# Substitutions in an antibody Fv modelled against glutaredoxin

Target, glutaredoxin: MTQNDVMIYSLSTCSHCKSTKRLLNECSVAYDFVDVDLTTGDERKAILDDIKKINPNCTFPTIKINDRVIVGYKEQEIREALGIS

Starting Fv, with heavy (HC) and light (LC) chains each numbered sequentially: VH: QVQLVQSGAEVKKPGSSVKVSCKASGGTSSRVLYSWVRQAPGQGLEWMGGIFPKLGTINYAQKFQGRVTITADESTSTAYMELSSLRSEDTAVYYCARKDFPSKRRRQYDESSEDIWGQGTTVTVSS VL: QSALTQPASVSASPGQSITISCTGTSSDVGDDLLVSWYQQHPGKAPKLLIFDDDERGSGVSHRFSGSKSGNTASLTISGLQAEDEADYYCSSLNFGFKWVFGTGTKVTVL

Here is the predicted structure of the unmutated complex.
Amino acid sequence: MTQNDVMIYSLSTCSHCKSTKRLLNECSVAYDFVDVDLTTGDERKAILDDIKKINPNCTFPTIKINDRVIVGYKEQEIREALGIS
Amino acid sequence: QVQLVQSGAEVKKPGSSVKVSCKASGGTSSRVLYSWVRQAPGQGLEWMGGIFPKLGTINYAQKFQGRVTITADESTSTAYMELSSLRSEDTAVYYCARKDFPSKRRRQYDESSEDIWGQGTTVTVSS
Amino acid sequence: QSALTQPASVSASPGQSITISCTGTSSDVGDDLLVSWYQQHPGKAPKLLIFDDDERGSGVSHRFSGSKSGNTASLTISGLQAEDEADYYCSSLNFGFKWVFGTGTKVTVL
């Protein structure tokens, strides 16, 4: 019934971004992501503008779980936001 | 499985140029980074530059800026490195390496980030 | 460009475990950047051992493991064997796809 809306803004060479994806994969949590460093032009600019609205420092990973924003790989906060142990 | 095959050894005079090729076989990804790394005798690994054709990105290490030209032909999956104004200090083994960046935007992360190396090309610069 | 700092050499007897450190600034290694490890025998191309900080490359023995804490990555070789005698390099690929290698560590099996 209820499904989390999860978006990960990431960079392809980012260690903490990898850790976030691994955690969600291991917990069988569905998510969307974008590796911003693999985008160009207007698409990249639009994505960066979106990130700055929820994380003004525009750092990675920026993780949005429903209405909650988590900056950086914070396993306990991510688990709490997802309602998992 | 992707394999990288580089062109053969070269003996060059100071002041000349060398162009080394690196052909990839077996891969189908379009999001690829080709990198060039050299190793002088008894020395460590030294990055020279790289090209990410899909992104239009070309980077050169500051040490080689102005002497190195890196290109790629996507239709043949071949990268090239040309080093000009050769000096004896450029005597080294030149390696290409390739890293694929498959990405998914939906629901599932699908990783394959292992880099693959060519066999190396020995370039000897002597008078 | 800077290099990642590794010990120049490490030696141990067969069967022992060794750990090789790889340290950079926050802009080179950092807890943000993925680290890879390579083994190189004399006259051979480097062989990938570890990528993404702790993932083993294809066909790589489980005796090799990688980890990272802060600005220091580590390669551990357990159950040291004669064929592990080689040079070992770490590397990181930054956000602009510029590649930085470690200074290299010579492993000697006594």
């Amino acid at each position: 019934m209820t499904q989390n809306d999860v978006m990960i803004y990431s960079l392809s060479t980012c260690s903490h971004c990898k850790s976030t994806k691994r955690l969600l994969n291991e917990c069988s949590v569905a998510y969307d992501f974008v590796d911003v460093d693999l985008t160009t032009g207007d698409e990249r600019k639009a994505i960066l503008d979106d990130i700055k609205k929820i994380n003004p420092n525009c750092t990675f990973p920026t993780i949005k779980i429903n209405d909650r924003v988590i900056v950086g790989y914070k396993e306990q906060e991510i688990r709490e936001a997802l309602g998992i142990s | 499985q992707v394999q990288l095959v580089q062109s053969g050894a070269e003996v060059k005079k100071p002041g000349s140029s060398v162009k080394v090729s690196c052909k990839a076989s077996g891969g189908t990804s379009s999001r690829v980074l080709y990198s060039w790394v050299r190793q002088a005798p008894g020395q460590g690994l030294e990055w020279m530059g790289g090209i990410f054709p899909k992104l239009g990105t070309i980077n050169y290490a500051q040490k080689f800026q102005g002497r190195v030209t890196i290109t790629a032909d996507e239709s043949t999956s071949t990268a090239y490195m040309e080093l000009s104004s050769l000096r004896s200090e450029d005597t080294a083994v030149y390696y290409c390496a390739r890293k694929d960046f498959p990405s998914k935007r939906r629901r599932q992360y699908d990783e394959s980030s292992e880099d693959i190396w060519g066999q190396g090309t020995t370039v000897t610069v002597s008078s | 460009q800077s290099a990642l700092t590794q010990p120049a050499s490490v030696s141990a007897s067969p069967g022992q475990s060794i750990t090789i450190s790889c340290t950079g600034t926050s802009s080179d290694v950092g807890d943000d950047l993925l680290v890879s490890w390579y083994q190189q025998h004399p006259g051979k191309a480097p062989k990938l051992l570890i990528f993404d900080d702790d993932e083993r490359g294809s066909g790589v023995s489980h005796r090799f493991s990688g980890s990272k804490s802060g600005n220091t990555a580590s390669l551990t070789i357990s159950g040291l064997q004669a064929e592990d005698e080689a040079d070992y390099y770490c590397s990181s690929l930054n956000f602009g796809f510029k590649w930085v290698f470690g200074t290299g560590t010579k492993v000697t099996v006594l």

All structures and binding effects described here were computed, not measured.

## HC R106→G and HC E111→D

The first candidate combined R106→G and E111→D in HC CDR3, for a predicted gain over the starting design. HC R106 had only grazed target Y31 and D32, whereas glycine formed a backbone hydrogen bond with target F33. Its flexibility may have let the loop settle against this strand. HC E111 had lacked a stable contact, and the aspartate made a hydrogen bond involving backbone with target K18. Nearby, HC R107 gained contact with target D32, and HC Q108 bonded to the target V29 backbone. Neither substitution could be credited alone, and both were carried into the new parent.

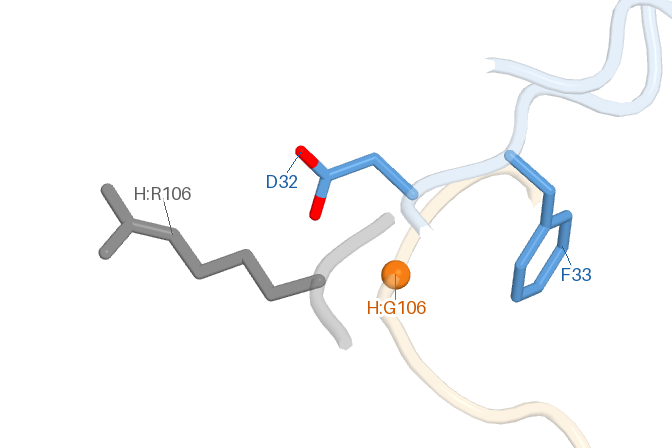
HC R106→G beside target D32 and F33, with the old side chain gray, the new one orange and target residues blue. Only one of the repeated predictions is pictured each time, with dashes for its possible hydrogen bonds; the description keeps to bonds found in a majority of the models.

## HC R105→D and HC R107→M

Introducing R105→D and R107→M into HC CDR3 caused a large predicted loss. In the parent, HC R105 lay against target V34 and formed a salt bridge with E43, while HC R107 touched target D32. The candidate could not be placed reliably, so its contacts were unknown. Removing positive charge beside these acidic residues, and adding a carboxylate near target E43, was a plausible cause. The parent was kept.

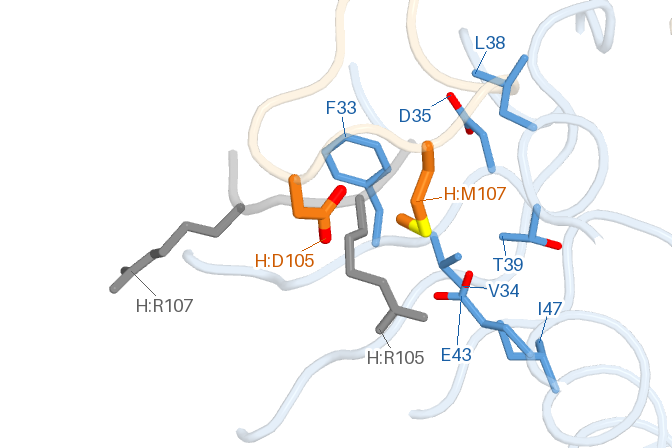
HC R105→D and R107→M laid onto the parent's pose, with target F33, V34, D35, L38, T39, E43 and I47.

## HC D110→L

D110→L, also in HC CDR3, left predicted binding essentially unchanged. Neither side chain engaged the target consistently, which probably explained the tolerance for such different chemistry. LC F95 gained a hydrogen bond involving backbone with target T13, and HC R107 lost its packing against target D32. The substitution was not retained.

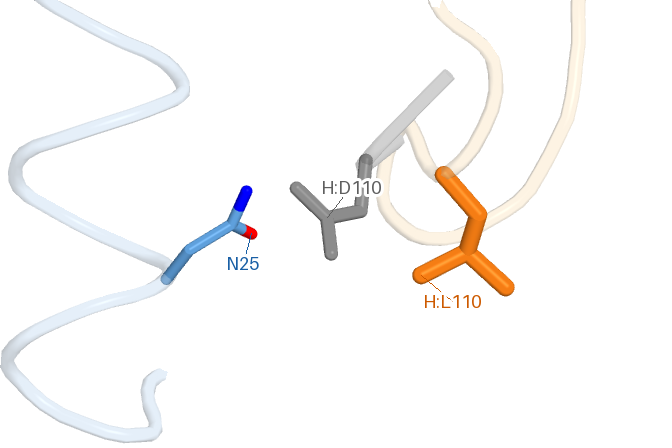
HC D110→L shown with target N25.

## HC F101→L

With F101→L in HC CDR3, the Fv was predicted to bind more weakly. Phenylalanine had spanned target S12 and L38, but leucine reached only L38. Hydrophobicity alone seemed insufficient where the longer, flat ring could cover both residues. The parent stayed in place.

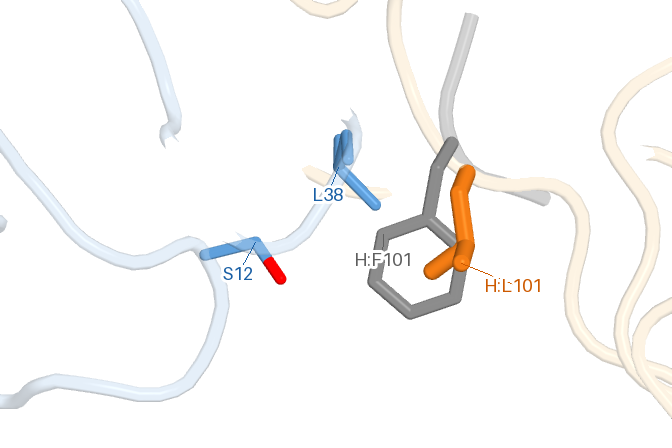
HC F101→L beside target S12 and L38.

## LC N94→Q and LC F97→I

The LC CDR3 pair N94→Q and F97→I gave a predicted loss. Both amides at LC 94 merely brushed target T13. LC F97, however, had rested against target T13, D37 and L38, and the shorter, branched isoleucine made no lasting contact. Loss of the ring was the likelier cause, although it was not tested separately. Both substitutions were discarded.

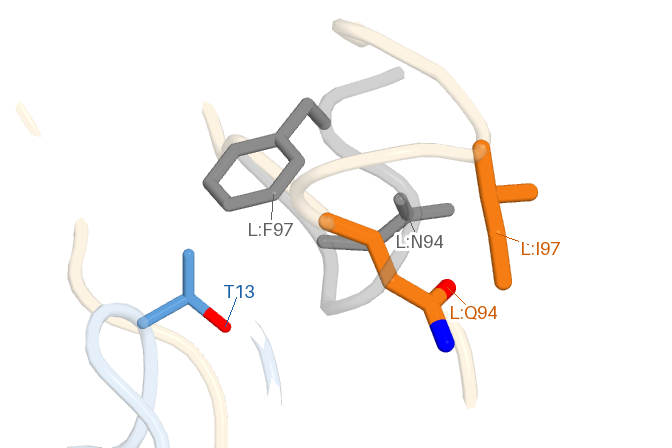
LC N94→Q and F97→I near target T13, with the parent laid onto the candidate's pose.

## HC L55→R and LC D52→Y

A candidate carrying HC L55→R and LC D52→Y, each in its chain's CDR2, was predicted to bind more weakly. HC L55 had covered target L38 and T40. Arginine kept T40 and bonded to the target D37 backbone, but gave up L38 and brought positive charge close to target R44. The LC tyrosine still lay against target K18 and made a hydrogen bond involving backbone, but lacked the aspartate's salt bridge. Although LC D54 gained a bridge to that lysine, either substitution could have worsened the charge match. Neither was kept.

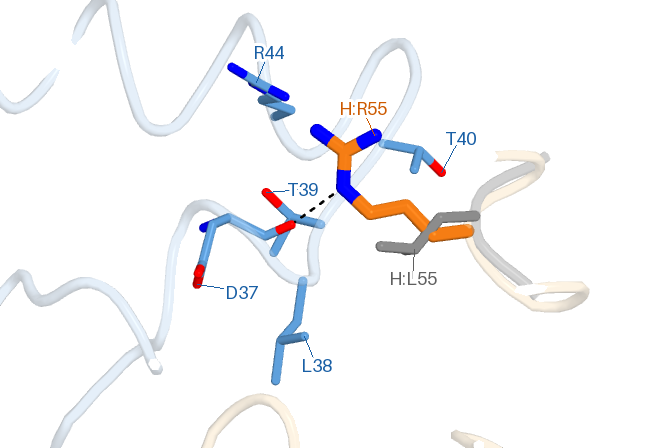
HC L55→R among target D37, L38, T39, T40 and R44.

## LC L93→D

A large predicted loss followed L93→D in LC CDR3. The leucine had been in close contact with target T13, and no dependable complex was obtained with aspartate. A carboxylate is costly to shield from water, which may have made it a poor replacement at this packing position. The parent was unchanged.

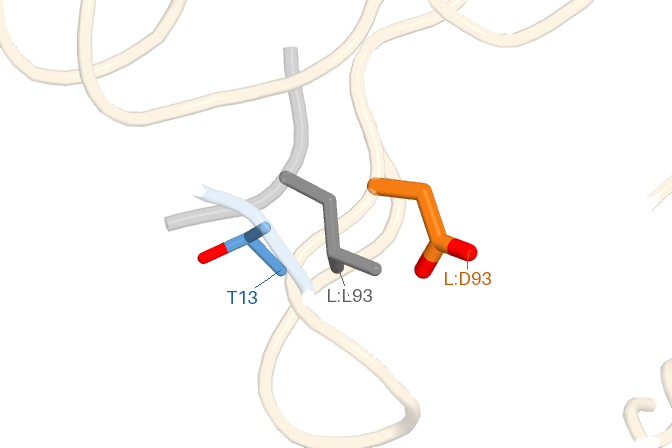
LC L93→D beside target T13.

## HC R107→Q and LC F95→M

HC R107→Q and LC F95→M, both in CDR3 loops, were together predicted to bind much more weakly. The arginine had lain against target D32, while neutral glutamine only skimmed target A30, Y31 and D32. Methionine preserved the contact of LC F95 with target L11. Elsewhere, HC K104 lost its backbone bond to target D35 and its contact with L38, and LC F97 left target D37. A new bond from HC R31 to the target L38 backbone evidently did not compensate. The disruption could not be assigned to either substitution, and both were dropped.

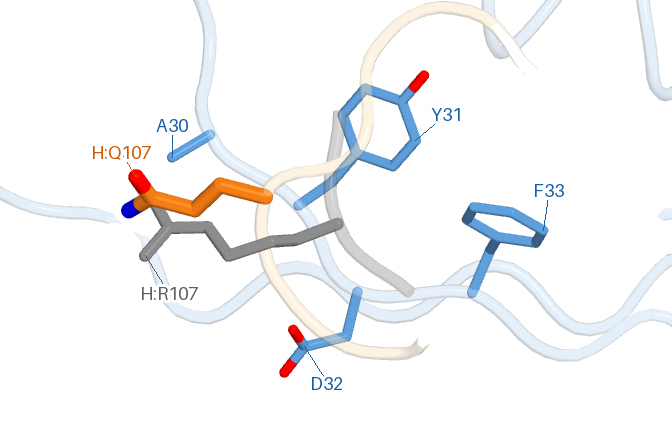
HC R107→Q beside target A30, Y31, D32 and F33.

## HC F52→L and HC D110→S

Predicted binding held roughly level with F52→L in HC CDR2 and D110→S in HC CDR3. Leucine lost the phenylalanine's contact with target L38, and serine, like aspartate, stayed disengaged. HC Y109 gained packing against target Y31. The HC F52 contact thus appeared dispensable or compensated in this setting. The parent was retained.

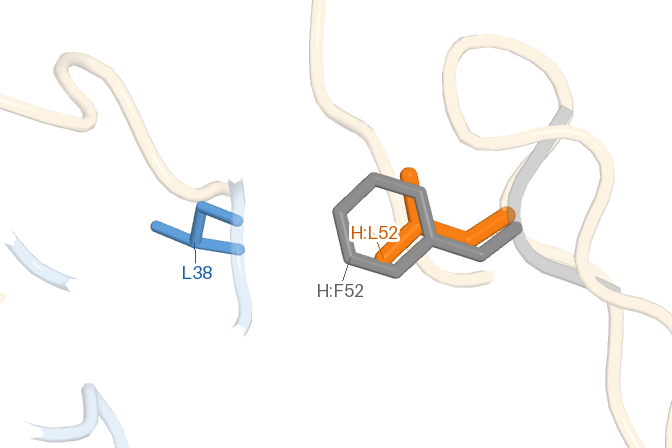
HC F52→L near target L38.

## LC L34→Y and LC D52→L

Combining L34→Y in LC CDR1 with D52→L in LC CDR2 produced a large predicted loss. LC L34 had bonded backbone to backbone with target T13 and nestled against T13, C14 and S15. Tyrosine kept these interactions, reached target S12 and K18, and bonded to the C14 backbone. Leucine at LC 52 exchanged packing and a salt bridge with target K18 for a hydrogen bond involving backbone. HC D111 and LC D54 gained salt bridges with target K21 and K18, respectively, while HC Y109 lost its bond to target Y31.

The contacts did not explain so large an effect, although crowding by tyrosine or the missing aspartate may have contributed. The candidate was set aside.

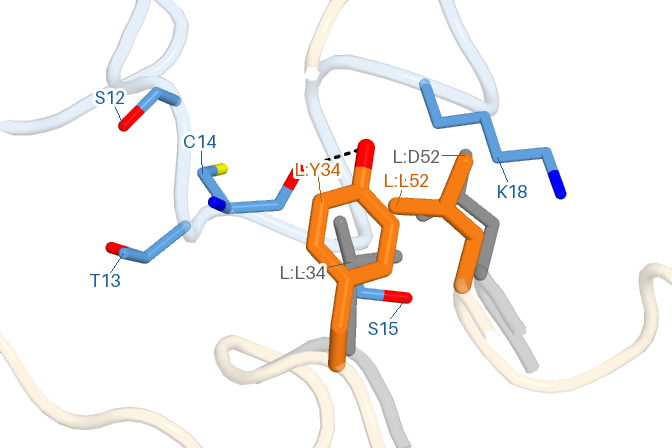
LC L34→Y and D52→L with target S12, T13, C14, S15 and K18.

## HC F52→D and LC L34→N

The candidate with F52→D in HC CDR2 and L34→N in LC CDR1 was predicted to bind far more weakly. Neither polar replacement held onto the target, so the contacts of HC F52 with target L38 and of LC L34 with target T13 through S15 disappeared. The Fv moved: HC L55 left target L38 for K18, and HC F101 lost target S12 and L38. Since the HC F52 contact had been lost earlier without evident cost, the LC substitution or the new negative charge was the more likely cause. The parent was kept.

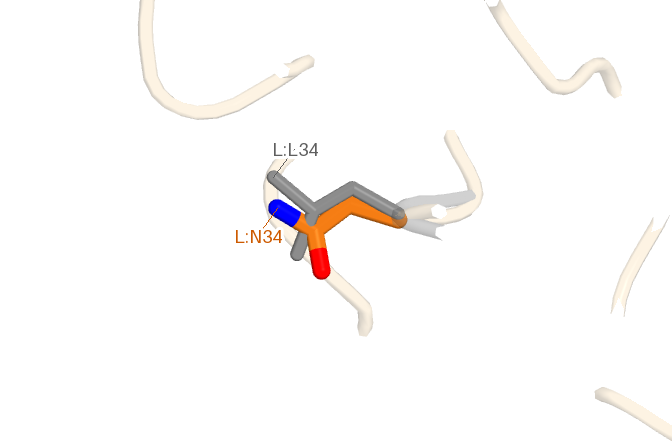
LC L34→N with the parent laid onto the candidate's pose and no target residue near enough to draw.

## HC K104→P

K104→P in HC CDR3 yielded a predicted gain. Proline preserved the lysine's backbone bond with target D35 and its packing against L38, and added contact with T39. The lysine's salt bridge to target E43 was lost, while HC Y109 gained contact with target K18. The rigid, nonpolar ring may have steadied the loop in its bound shape, outweighing the lost charge. This candidate became the parent.

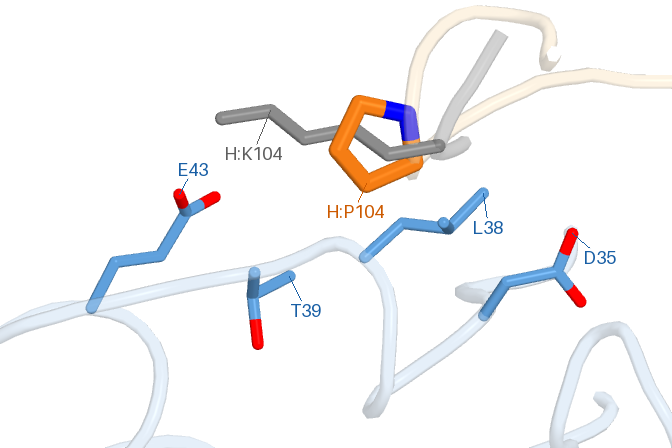
HC K104→P beside target D35, L38, T39 and E43.

## HC R105→K

R105→K in HC CDR3 made no appreciable difference to predicted binding. Lysine reproduced both the contact with target V34 and the salt bridge with E43, suggesting that either long, positive side chain suited the site. The parent's arginine was retained.

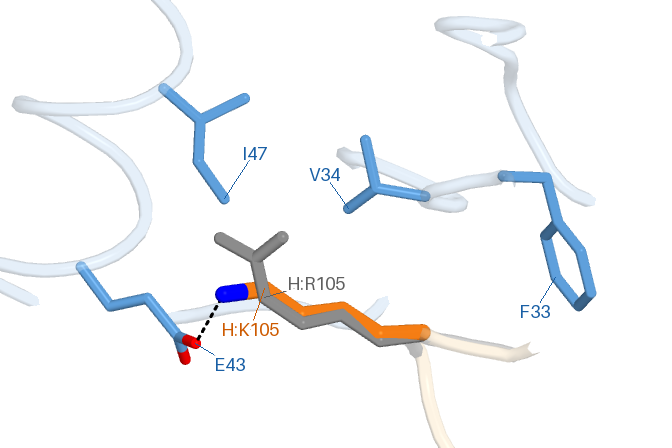
HC R105→K with target F33, V34, E43 and I47.

## HC F101→L and HC Q108→L

Pairing F101→L with Q108→L in HC CDR3 led to a large predicted loss. Leucine at HC 101 again kept target L38 but missed S12. At HC 108, packing and backbone pairing with target Y31 survived, but the glutamine's hydrogen bonds to target N25 and the V29 backbone did not. HC P102 gained contact with target L38 as HC F52 lost it. The loss exceeded that from F101→L alone in an earlier parent, suggesting that the amide also mattered. Neither substitution advanced.

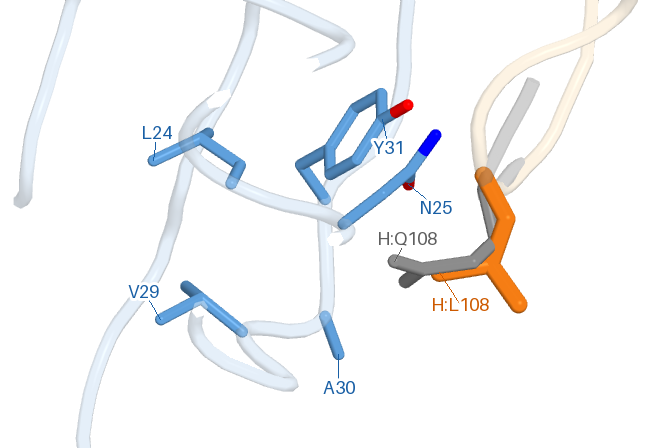
HC Q108→L beside target L24, N25, V29, A30 and Y31.

## HC R107→K

With R107→K in HC CDR3, the Fv was predicted to bind about as tightly as the parent. Lysine maintained the salt bridge that arginine now made with target D32, though not its packing, so charge probably mattered more than shape. LC D32 gained a bond to the target H16 backbone, and HC Y109 lost contact with target K18. The substitution was not adopted.

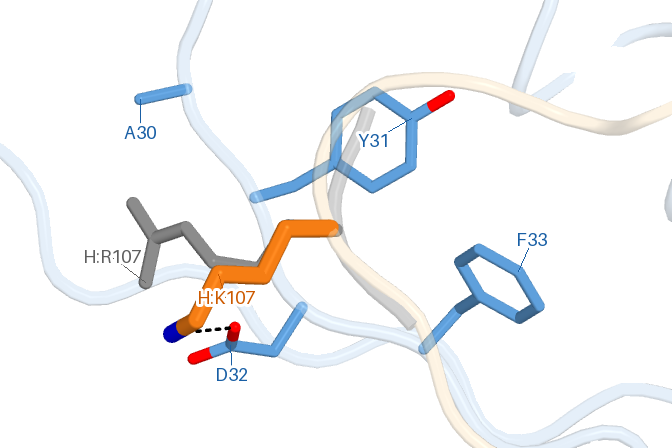
HC R107→K beside target A30, Y31, D32 and F33.

## HC Q108→N and LC D32→N

Q108→N in HC CDR3 and D32→N in LC CDR1 were together predicted to bind more tightly. The shorter HC amide gave up target N25, kept the interactions with V29 and Y31, and added contact with A30 and a further bond to the Y31 backbone. LC N32 retained the aspartate's backbone pairing with target S15. It also bonded to the backbones of target S15, H16 and F60 and engaged the H16 side chain. Unlike a carboxylate, an amide can donate hydrogen bonds, which may have suited this site.

Elsewhere, HC D110 gained a salt bridge with target K18 and LC F95 reached target C14, while HC Y109 lost contact with target K18 and K21. Both substitutions were carried forward, their separate contributions unresolved.

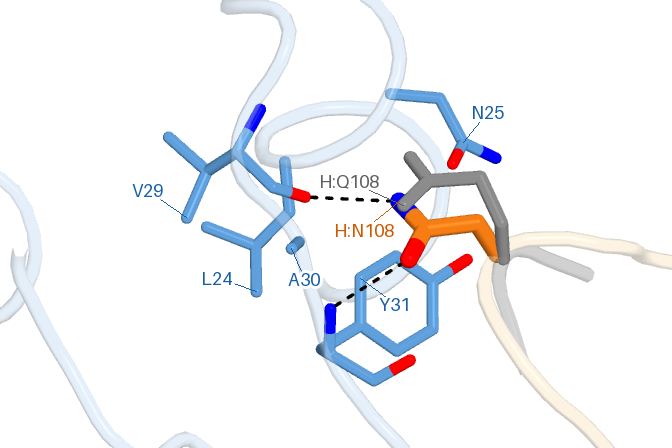
HC Q108→N beside target L24, N25, V29, A30 and Y31.

## The final design

This last candidate was the best overall. It carried HC K104→P, R106→G, Q108→N and E111→D, together with LC D32→N. Its interface was modelled with confidence, and it was predicted to bind much more tightly than the starting design.

Final Fv: VH: QVQLVQSGAEVKKPGSSVKVSCKASGGTSSRVLYSWVRQAPGQGLEWMGGIFPKLGTINYAQKFQGRVTITADESTSTAYMELSSLRSEDTAVYYCARKDFPSPRGRNYDDSSEDIWGQGTTVTVSS VL: QSALTQPASVSASPGQSITISCTGTSSDVGDNLLVSWYQQHPGKAPKLLIFDDDERGSGVSHRFSGSKSGNTASLTISGLQAEDEADYYCSSLNFGFKWVFGTGTKVTVL

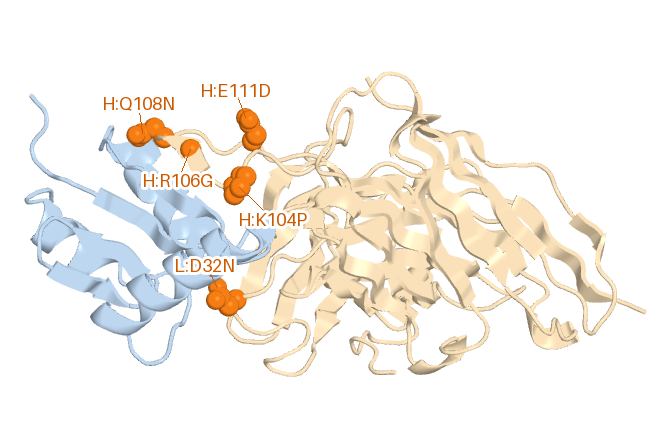
The final complex, with the target pale blue, the Fv pale orange and side chains differing from the start as orange spheres.

## What the predictions favored against glutaredoxin

Along target Y31 through D35, the predictions favored backbone pairing by HC CDR3, with proline at HC 104 and, on evidence from paired substitutions, glycine at HC 106 and an amide at HC 108. Arginine or lysine suited HC 105 and 107, opposite target E43 and D32. Candidates that removed those charges fared poorly.

Around target L11 through S15 and L38, the favored residues were phenylalanine at HC 101, LC 95 and LC 97, and leucine at HC 55, LC 34 and LC 93. Only HC 101 and LC 93 were tested singly. Asparagine at LC 32 appeared to suit target S15 and H16, while the acidic LC D52, D54 and E55 complemented target K18 and R22.

The predictions argued against replacing those aromatic rings with aliphatic side chains, putting polar residues or extra bulk at LC 34, or removing the aspartate at LC 52. They also disfavored negative charge beside target T13 or E43 and positive charge near target R44.